# Reading an Antibody Interface, One Replacement at a Time

The target is an HNH endonuclease signature motif containing protein from Enterobacteriaceae: MTKTQIELEEVRDRLTICSGYEWEIYPKNNRYIVSEYGEIYTTIGKGRILKPSVMKSGYIRYNLENGHEYIHRIVSFTFWGDQTEDGLEVDHIDRNKSNNHYTNLRWVTRKENCNNRGRRSKK

The binder is an antibody Fv, and its starting VH and VL are: VH: EVQLVESGGGLVQPGGSLRLSCAASGFTFDDYYMHWVRQAPGKGLEWVAYINPDDGSTSYADSVKGRFTISADTSKNTAYLQMNSLRAEDTAVYYCARSLDDKPYFFAYWGQGTLVTVSS VL: DIQMTQSPSSLSASVGDRVTITCRASQSVYYNLAWYQQKPGKAPKLLIYSVRYLYSGVPSRFSGSRSGTDFTLTISSLQPEDFATYYCQQNYNILRPATFGQGTKVEIK

Here is the predicted structure of the unmutated complex.
Amino acid sequence: MTKTQIELEEVRDRLTICSGYEWEIYPKNNRYIVSEYGEIYTTIGKGRILKPSVMKSGYIRYNLENGHEYIHRIVSFTFWGDQTEDGLEVDHIDRNKSNNHYTNLRWVTRKENCNNRGRRSKK
Amino acid sequence: EVQLVESGGGLVQPGGSLRLSCAASGFTFDDYYMHWVRQAPGKGLEWVAYINPDDGSTSYADSVKGRFTISADTSKNTAYLQMNSLRAEDTAVYYCARSLDDKPYFFAYWGQGTLVTVSS
Amino acid sequence: DIQMTQSPSSLSASVGDRVTITCRASQSVYYNLAWYQQKPGKAPKLLIYSVRYLYSGVPSRFSGSRSGTDFTLTISSLQPEDFATYYCQQNYNILRPATFGQGTKVEIK
């Protein structure tokens, strides 16, 4: 039985209240709810917080219904919107792959992502 | 302190051309997108164009595409807006703006603006 | 293109009042939303970015919130220096035009 949009919004709101920070329904699959820090709650069954995998590269990945996806992409899709059709990529502003708070993520061009983030060595 | 100073505004006839300058100081010019935003008298704000001075990439509002060209001279820390084929509806105060640090599309710093009047 | 519709167009309020300004996006812009304050003859100033984060030096009486495509700027206790025009702005996609709301003028009653 598929939960209604109202039921999903109630779960999201409860997660937000209980945690004290924002949770939003994942736009790619509304059976998941994503926190501003990159936690994922599945609404499937009784519901639960999912456990991630930390890759050798340092990136954090989740196994969702439709396969694996990196949390920096999931968070960016959820809080910034999906911009992959325009050839943009998700970048960690502080270069810390374990910091997946949405304010630490941005969509950049491939040029910017190739180790040239517009940053210079000095202020 | 971050400073942006626009210049080059003035009175021009329809069909004419004008070049605006935005002299920047107090930050590493190449690290930030530079934008032009305009405001017609008594009206709201309209984004016009940006340039990424690092790689020269640009984007334009549809209302100015093909007529306006944004450019930058990193040796002078200056962005330019070349305005050709000017129309009465281009009359506005033109602001240059720089983005917030690592949030490139929130306009944290603004110049004081330069007035462009397009009139016969 | 993404249209940003502000309401009200203007309002009158007294010092100490709670003021609420609303901005609606024509499609989802997620958290790509900022608020600006502009006084006559002056450039705009950034107040709030990413929906709810106060820019440096902005007083805590300002706050922002989101519900779907509806965004709210709130001034909890209006001060004399807050009489200005306020604009919301989306920049959802760096390759497409950023758009502003038409503005909300806050006037002294």

Residues are numbered sequentially along each chain. All structures and outcomes here are computed, not measured in an experiment.

The target site joins two helical stretches, Phe77 to Trp80 and Lys111 to Asn116, with a strand around Arg106 and nearby loops. It mixes aromatic surface (Phe79, Trp80, Tyr102) with acidic residues (Glu22, Glu24, Glu36, Asp86, Glu112) and basic ones (Arg106, Lys111, Arg119). In the starting model, VL covers most of the aromatic and acidic surface, while VH reaches the helix around Glu112.

## 1. VL N32Y and VL Y53L

Carrying VL N32Y (CDR-L1) and VL Y53L (CDR-L2), the binder is predicted to be impaired in binding relative to the running best, which stays as it was. Tyr32 keeps Asn32's hydrogen bond to the Trp80 backbone and adds one to Gln83. Leu53 still touches Thr103 but loses Tyr102. The pose also shifts, and VH contacts with Glu112, Lys111 and Ile93 disappear. Those losses probably outweigh the new bond, though the pair cannot be separated.

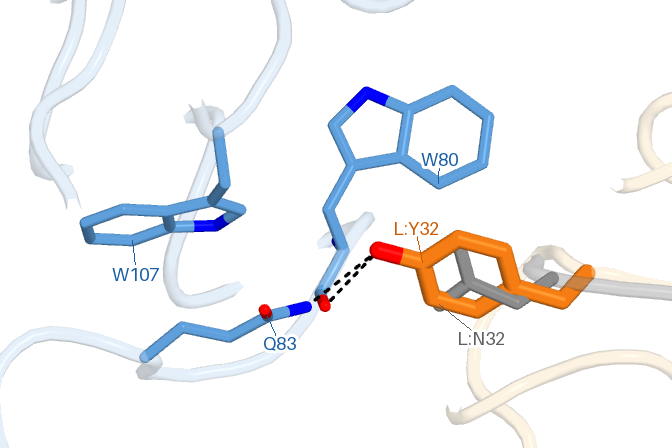
Close-up of VL N32Y, with the old side chain gray, the new one orange and target residues Trp80, Gln83 and Trp107 blue. Dashes in these pictures mark polar contacts in a single prediction; the text counts only contacts that most of the models share.

## 2. VL Y30N and VL N32Y

Binding to the target under VL Y30N and VL N32Y, both in CDR-L1, is predicted to be severely impaired, so the running best is kept. Tyr30 lies against Phe79, Trp80 and Gly81, and Asn32 bonds to the Trp80 backbone. With both replaced, the model finds no dependable placement for either. Asn30 lacks an aromatic ring to offer this surface, a likely contributor.

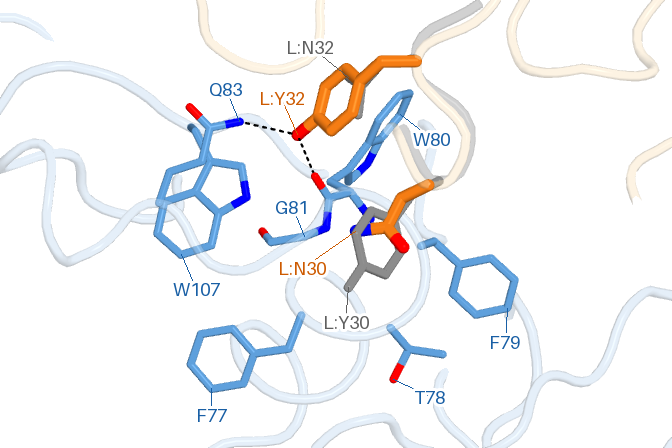
Close-up of VL Y30N and VL N32Y beside target residues Phe79, Trp80, Gly81 and Gln83.

## 3. VH D54N

What is modeled in this case is VH D54N, in CDR-H2, and it appears to enhance predicted binding to the target; the variant becomes the running best. Asp54 has no steady contact with the target, whereas Asn54 rests against Asn115. A neutral amide probably suits this polar neighbor better than a negative charge. With only one replacement made, the predicted gain belongs to it.

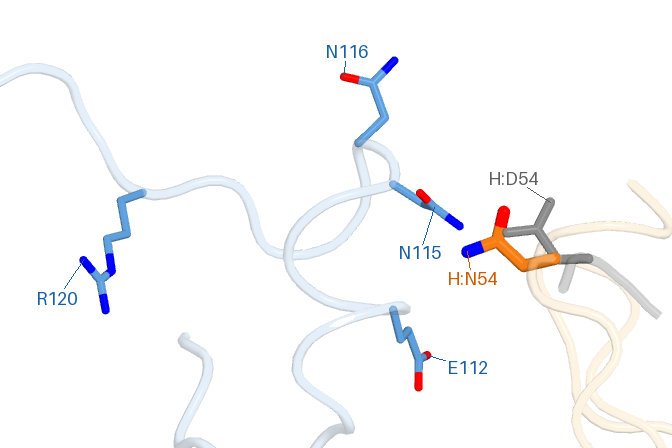
Close-up of VH D54N near target residues Glu112, Asn115, Asn116 and Arg120.

## 4. VH D30F and VH D102R

Introduced into the running best, VH D30F (CDR-H1) and VH D102R (CDR-H3) produce a predicted gain in binding to the target, and both are carried forward. Phe30 now lies against Arg119, where Asp30 had no steady contact. Arg102 gives up Ile93 but hydrogen-bonds to Asn116 and, through its own backbone, to Arg106. It also sits close to the like charges of Arg95 and Arg106, so the new polar contacts presumably compensate. Neither replacement can claim the gain alone.

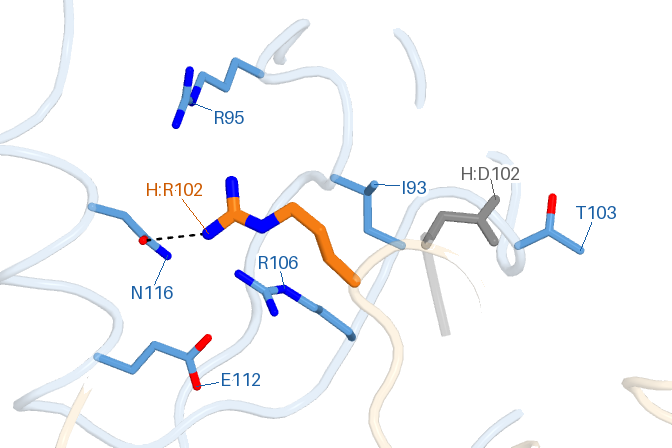
Close-up of VH D102R among target residues Ile93, Arg95, Arg106, Glu112 and Asn116.

## 5. VH D31T and VL N32R

Modeling suggests that, upon VH D31T (CDR-H1) and VL N32R (CDR-L1), the binder loses a great deal of affinity for the target, and the running best stands. Asp31 forms a salt bridge with Arg119; Thr31 makes no steady contact. Arg32 retains Asn32's contacts with Trp80, although neighboring Tyr31 no longer touches that residue. The missing charge pair is a plausible cause, but the variant does not isolate it.

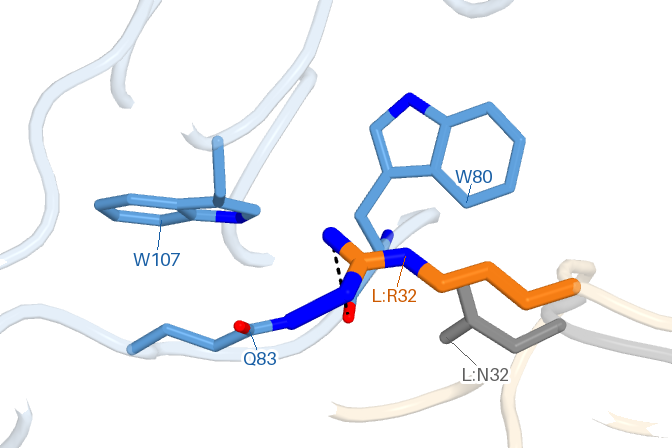
Close-up of VL N32R near target residues Trp80, Gln83 and Trp107.

## 6. VH D31H and VL Y31P

QC pass | mut VH D31H, VL Y31P | predicted affinity flag: DOWN, by a large margin. The running best is retained. Before the change, VH Asp31 pairs with Arg119, while VL Tyr31 hydrogen-bonds to Glu22 and Glu24, lies against Phe79, Trp80 and Tyr102, and shares a backbone bond with Phe79. Neither new residue settles into a reliable pose. Proline has no hydroxyl or aromatic ring, so it probably cannot replace Tyr31's role.

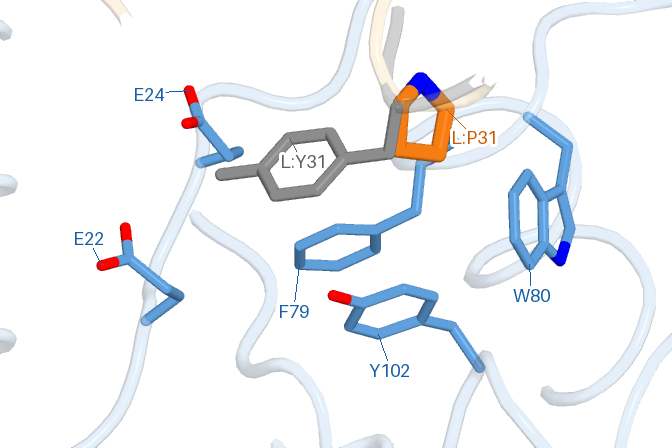
Close-up of VL Y31P, laid onto the earlier design's pose, with target residues Glu22, Glu24, Phe79, Trp80 and Tyr102.

## 7. VH R102D and VH K103D

Carrying VH R102D and VH K103D, both in CDR-H3, the binder is predicted to be greatly impaired in binding relative to the running best, which is unchanged. Asp102 recovers contact with Ile93 but loses the bonds to Arg106 and Asn116. Lys103 had touched Trp80, Ile93 and Thr103; Asp103 holds nothing steadily. A short, charged side chain is probably a poor match for Trp80 and Ile93.

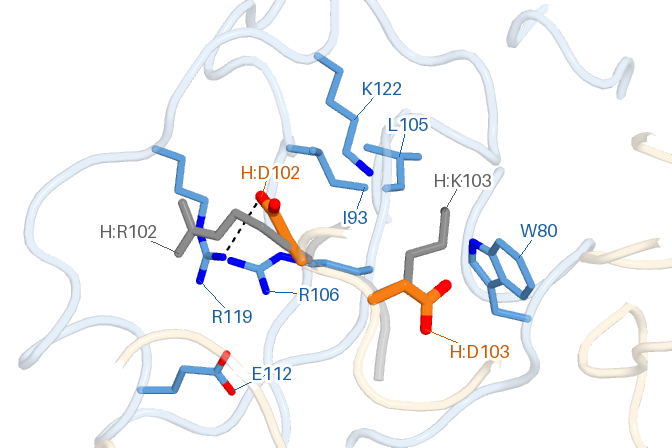
Close-up of VH R102D and VH K103D among target residues Trp80, Ile93, Arg106 and Glu112.

## 8. VH K103M and VL N32S

Binding to the target under VH K103M (CDR-H3) and VL N32S (CDR-L1) is predicted to be improved, and the variant becomes the running best. Met103 keeps Trp80 and Ile93 while giving up Thr103. Ser32 still touches Trp80 but loses the bond to its backbone. Elsewhere, the backbone of VL Ser50 gains a bond to Tyr102. Uncharged Met103 likely suits the nonpolar surface, though the pair shares the credit.

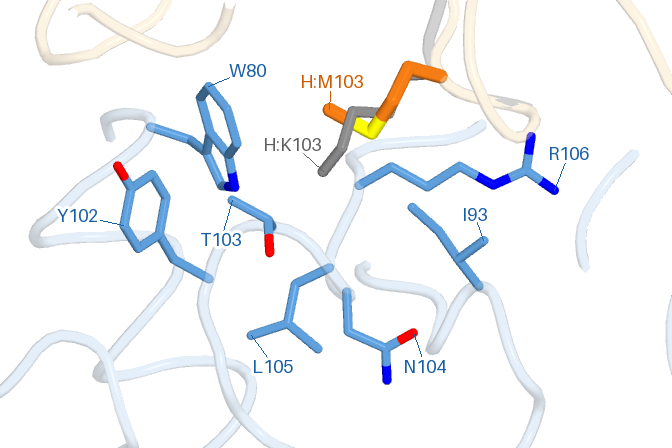
Close-up of VH K103M near target residues Trp80, Ile93, Tyr102 and Thr103.

## 9. VH N52K and VL Y30H

What is modeled in this case is VH N52K (CDR-H2) with VL Y30H (CDR-L1), and it appears to impair predicted binding to the target severely. The running best remains. Lys52 exchanges Asn52's hydrogen bond to Glu112 for a salt bridge, but lies close to the like charge of Arg106. VH Asn54 meanwhile loses Glu112 and Asn115. His30 keeps all of Tyr30's contacts, so the contacts offer no clear fault there.

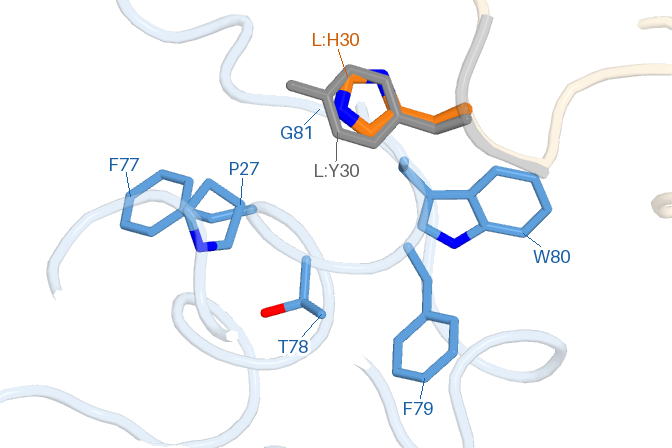
Close-up of VL Y30H beside target residues Phe79, Trp80 and Gly81.

## 10. VH G26E and VH D55A

Introduced into the running best, VH G26E (CDR-H1) and VH D55A (CDR-H2) produce no meaningful predicted change in binding to the target, and the running best is kept. Position 26 has no steady contact before or after. Ala55 loses the hydrogen bond to Thr109 but keeps its backbone bond to Lys111. It also removes a negative charge near Glu112, which may offset part of the loss.

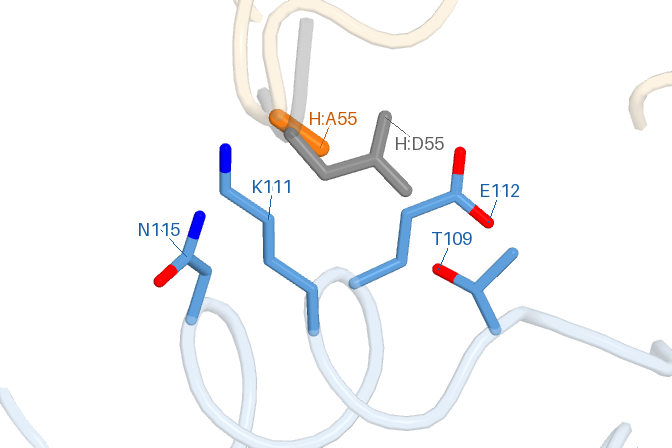
Close-up of VH D55A near target residues Thr109, Lys111, Glu112 and Asn115.

## 11. VL S32R and VL N91Q

Modeling suggests that, upon VL S32R (CDR-L1) and VL N91Q (CDR-L3), the binder gains affinity for the target; both replacements are carried forward. Arg32 touches Trp80 and restores a hydrogen bond to its backbone, which Ser32 lacks. Position 91 makes no steady contact either way. VH Tyr33 also gains a bond to Arg106. Arg32's longer polar side chain may help, but the pair leaves its share unresolved.

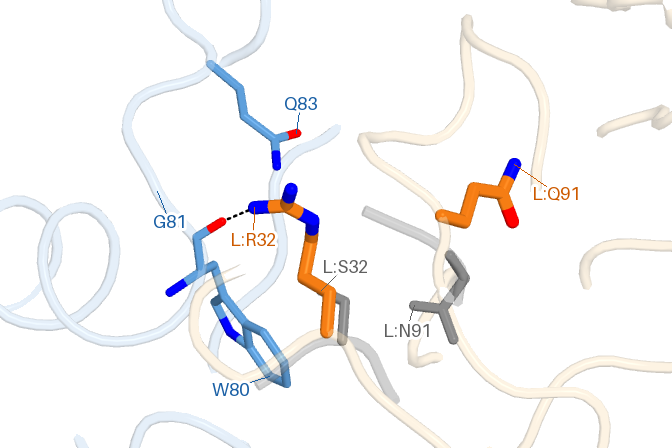
Close-up of VL S32R and VL N91Q near target residues Trp80, Gly81 and Gln83.

## 12. VH N52R and VL Y53W

QC pass | mut VH N52R, VL Y53W | predicted affinity flag: DOWN. The running best stays in place. Arg52 gains a salt bridge with Glu112, yet VH Tyr33 loses Arg106 and VH Asn54 loses contacts with Glu112 and Asn115. Trp53 bonds to Tyr102 but gives up Tyr53's hydrogen bonds to Glu36 and His101. The larger side chains probably cost more than they add.

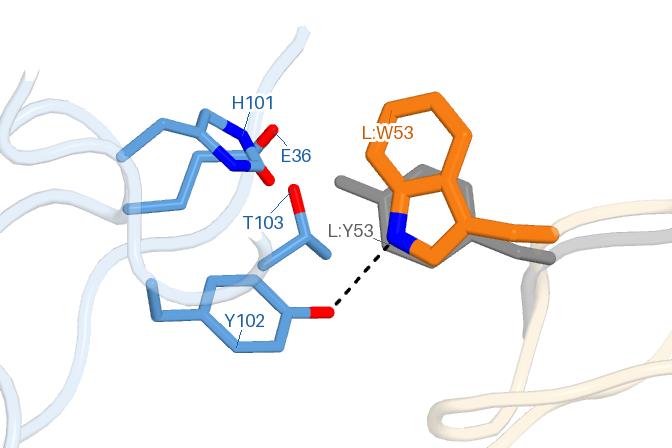
Close-up of VL Y53W among target residues Glu36, His101, Tyr102 and Thr103.

## 13. VL Y31I and VL R96N

Carrying VL Y31I (CDR-L1) and VL R96N (CDR-L3), the binder is predicted to be greatly impaired in binding relative to the running best, which is retained. Tyr31 bonds to Glu22 and Glu24 and covers Phe79, Trp80 and Tyr102; Arg96 forms salt bridges with Glu85 and Asp86. Neither replacement is placed with confidence. Isoleucine lacks the hydroxyl and asparagine the positive charge, so both changes may contribute.

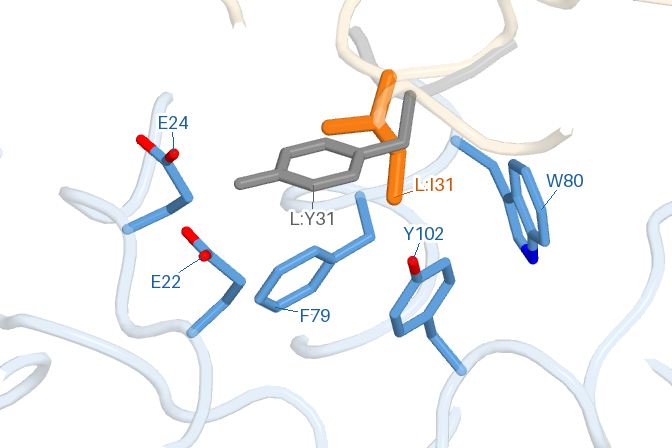
Close-up of VL Y31I, laid onto the earlier design's pose, with target residues Glu22, Glu24, Phe79, Trp80 and Tyr102.

## 14. VH N52Y and VH D55N

Binding to the target under VH N52Y and VH D55N, both in CDR-H2, is predicted to be impaired, leaving the running best unchanged. Tyr52 touches Glu112 but loses Asn52's hydrogen bond. Asn55 keeps Lys111 yet loses Thr109 and Glu112. VH Tyr33's bond to Arg106 and VH Asn54's contact with Glu112 also vanish. The lost polar contacts probably matter, but the two effects remain entangled.

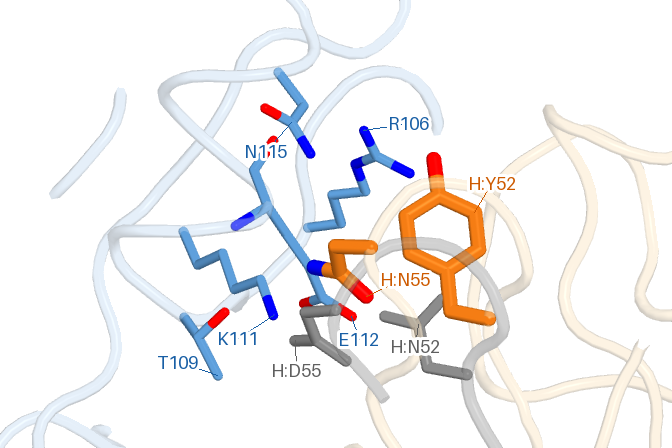
Close-up of VH N52Y and VH D55N near target residues Arg106, Thr109, Lys111, Glu112 and Asn115.

## The best design

The overall best is the variant from trial 11, predicted to bind far better than the start. It carries VH D30F, D54N, D102R and K103M, and VL N32R and N91Q: VH: EVQLVESGGGLVQPGGSLRLSCAASGFTFFDYYMHWVRQAPGKGLEWVAYINPNDGSTSYADSVKGRFTISADTSKNTAYLQMNSLRAEDTAVYYCARSLDRMPYFFAYWGQGTLVTVSS VL: DIQMTQSPSSLSASVGDRVTITCRASQSVYYRLAWYQQKPGKAPKLLIYSVRYLYSGVPSRFSGSRSGTDFTLTISSLQPEDFATYYCQQQYNILRPATFGQGTKVEIK

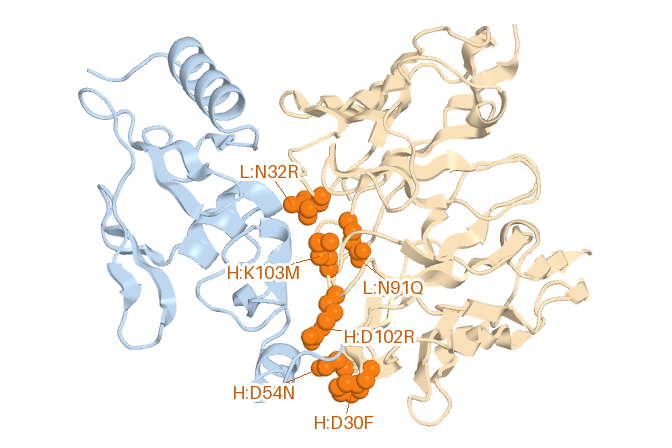
The whole final complex, with the target pale blue, the binder pale orange and the side chains that differ from the start shown as orange spheres.

## What this target wants from a binder

The predictions favor an aromatic, hydrogen-bonding anchor at VL 31: tyrosine spans Glu22, Glu24 and the Phe79, Trp80 and Tyr102 surface, and both variants replacing it fall sharply. Tyrosine also looks worth keeping at VL 30 and 53, though every test there was paired. At VL 32, arginine and serine each appear in a gain, but arginine also appears in a loss; tyrosine appears only in losses.

On VH, Asn54 has the clearest support, because it was tested alone. Small, polar Asn52 seems preferable to lysine, arginine or tyrosine, even when a new salt bridge to Glu112 forms. Asp31 opposite Arg119 and VL Arg96 opposite Glu85 and Asp86 are charge pairs best preserved. In CDR-H3, Arg102 and Met103 are favored, while aspartate at both is not. VH Asp55 seems more tolerant, since alanine there came with no net change.

The broad advice is to keep aromatic residues over Trp80 and its neighbors, match charges at the edges, and avoid trading an established network for one attractive new contact. Where replacements came in pairs, these lessons remain provisional.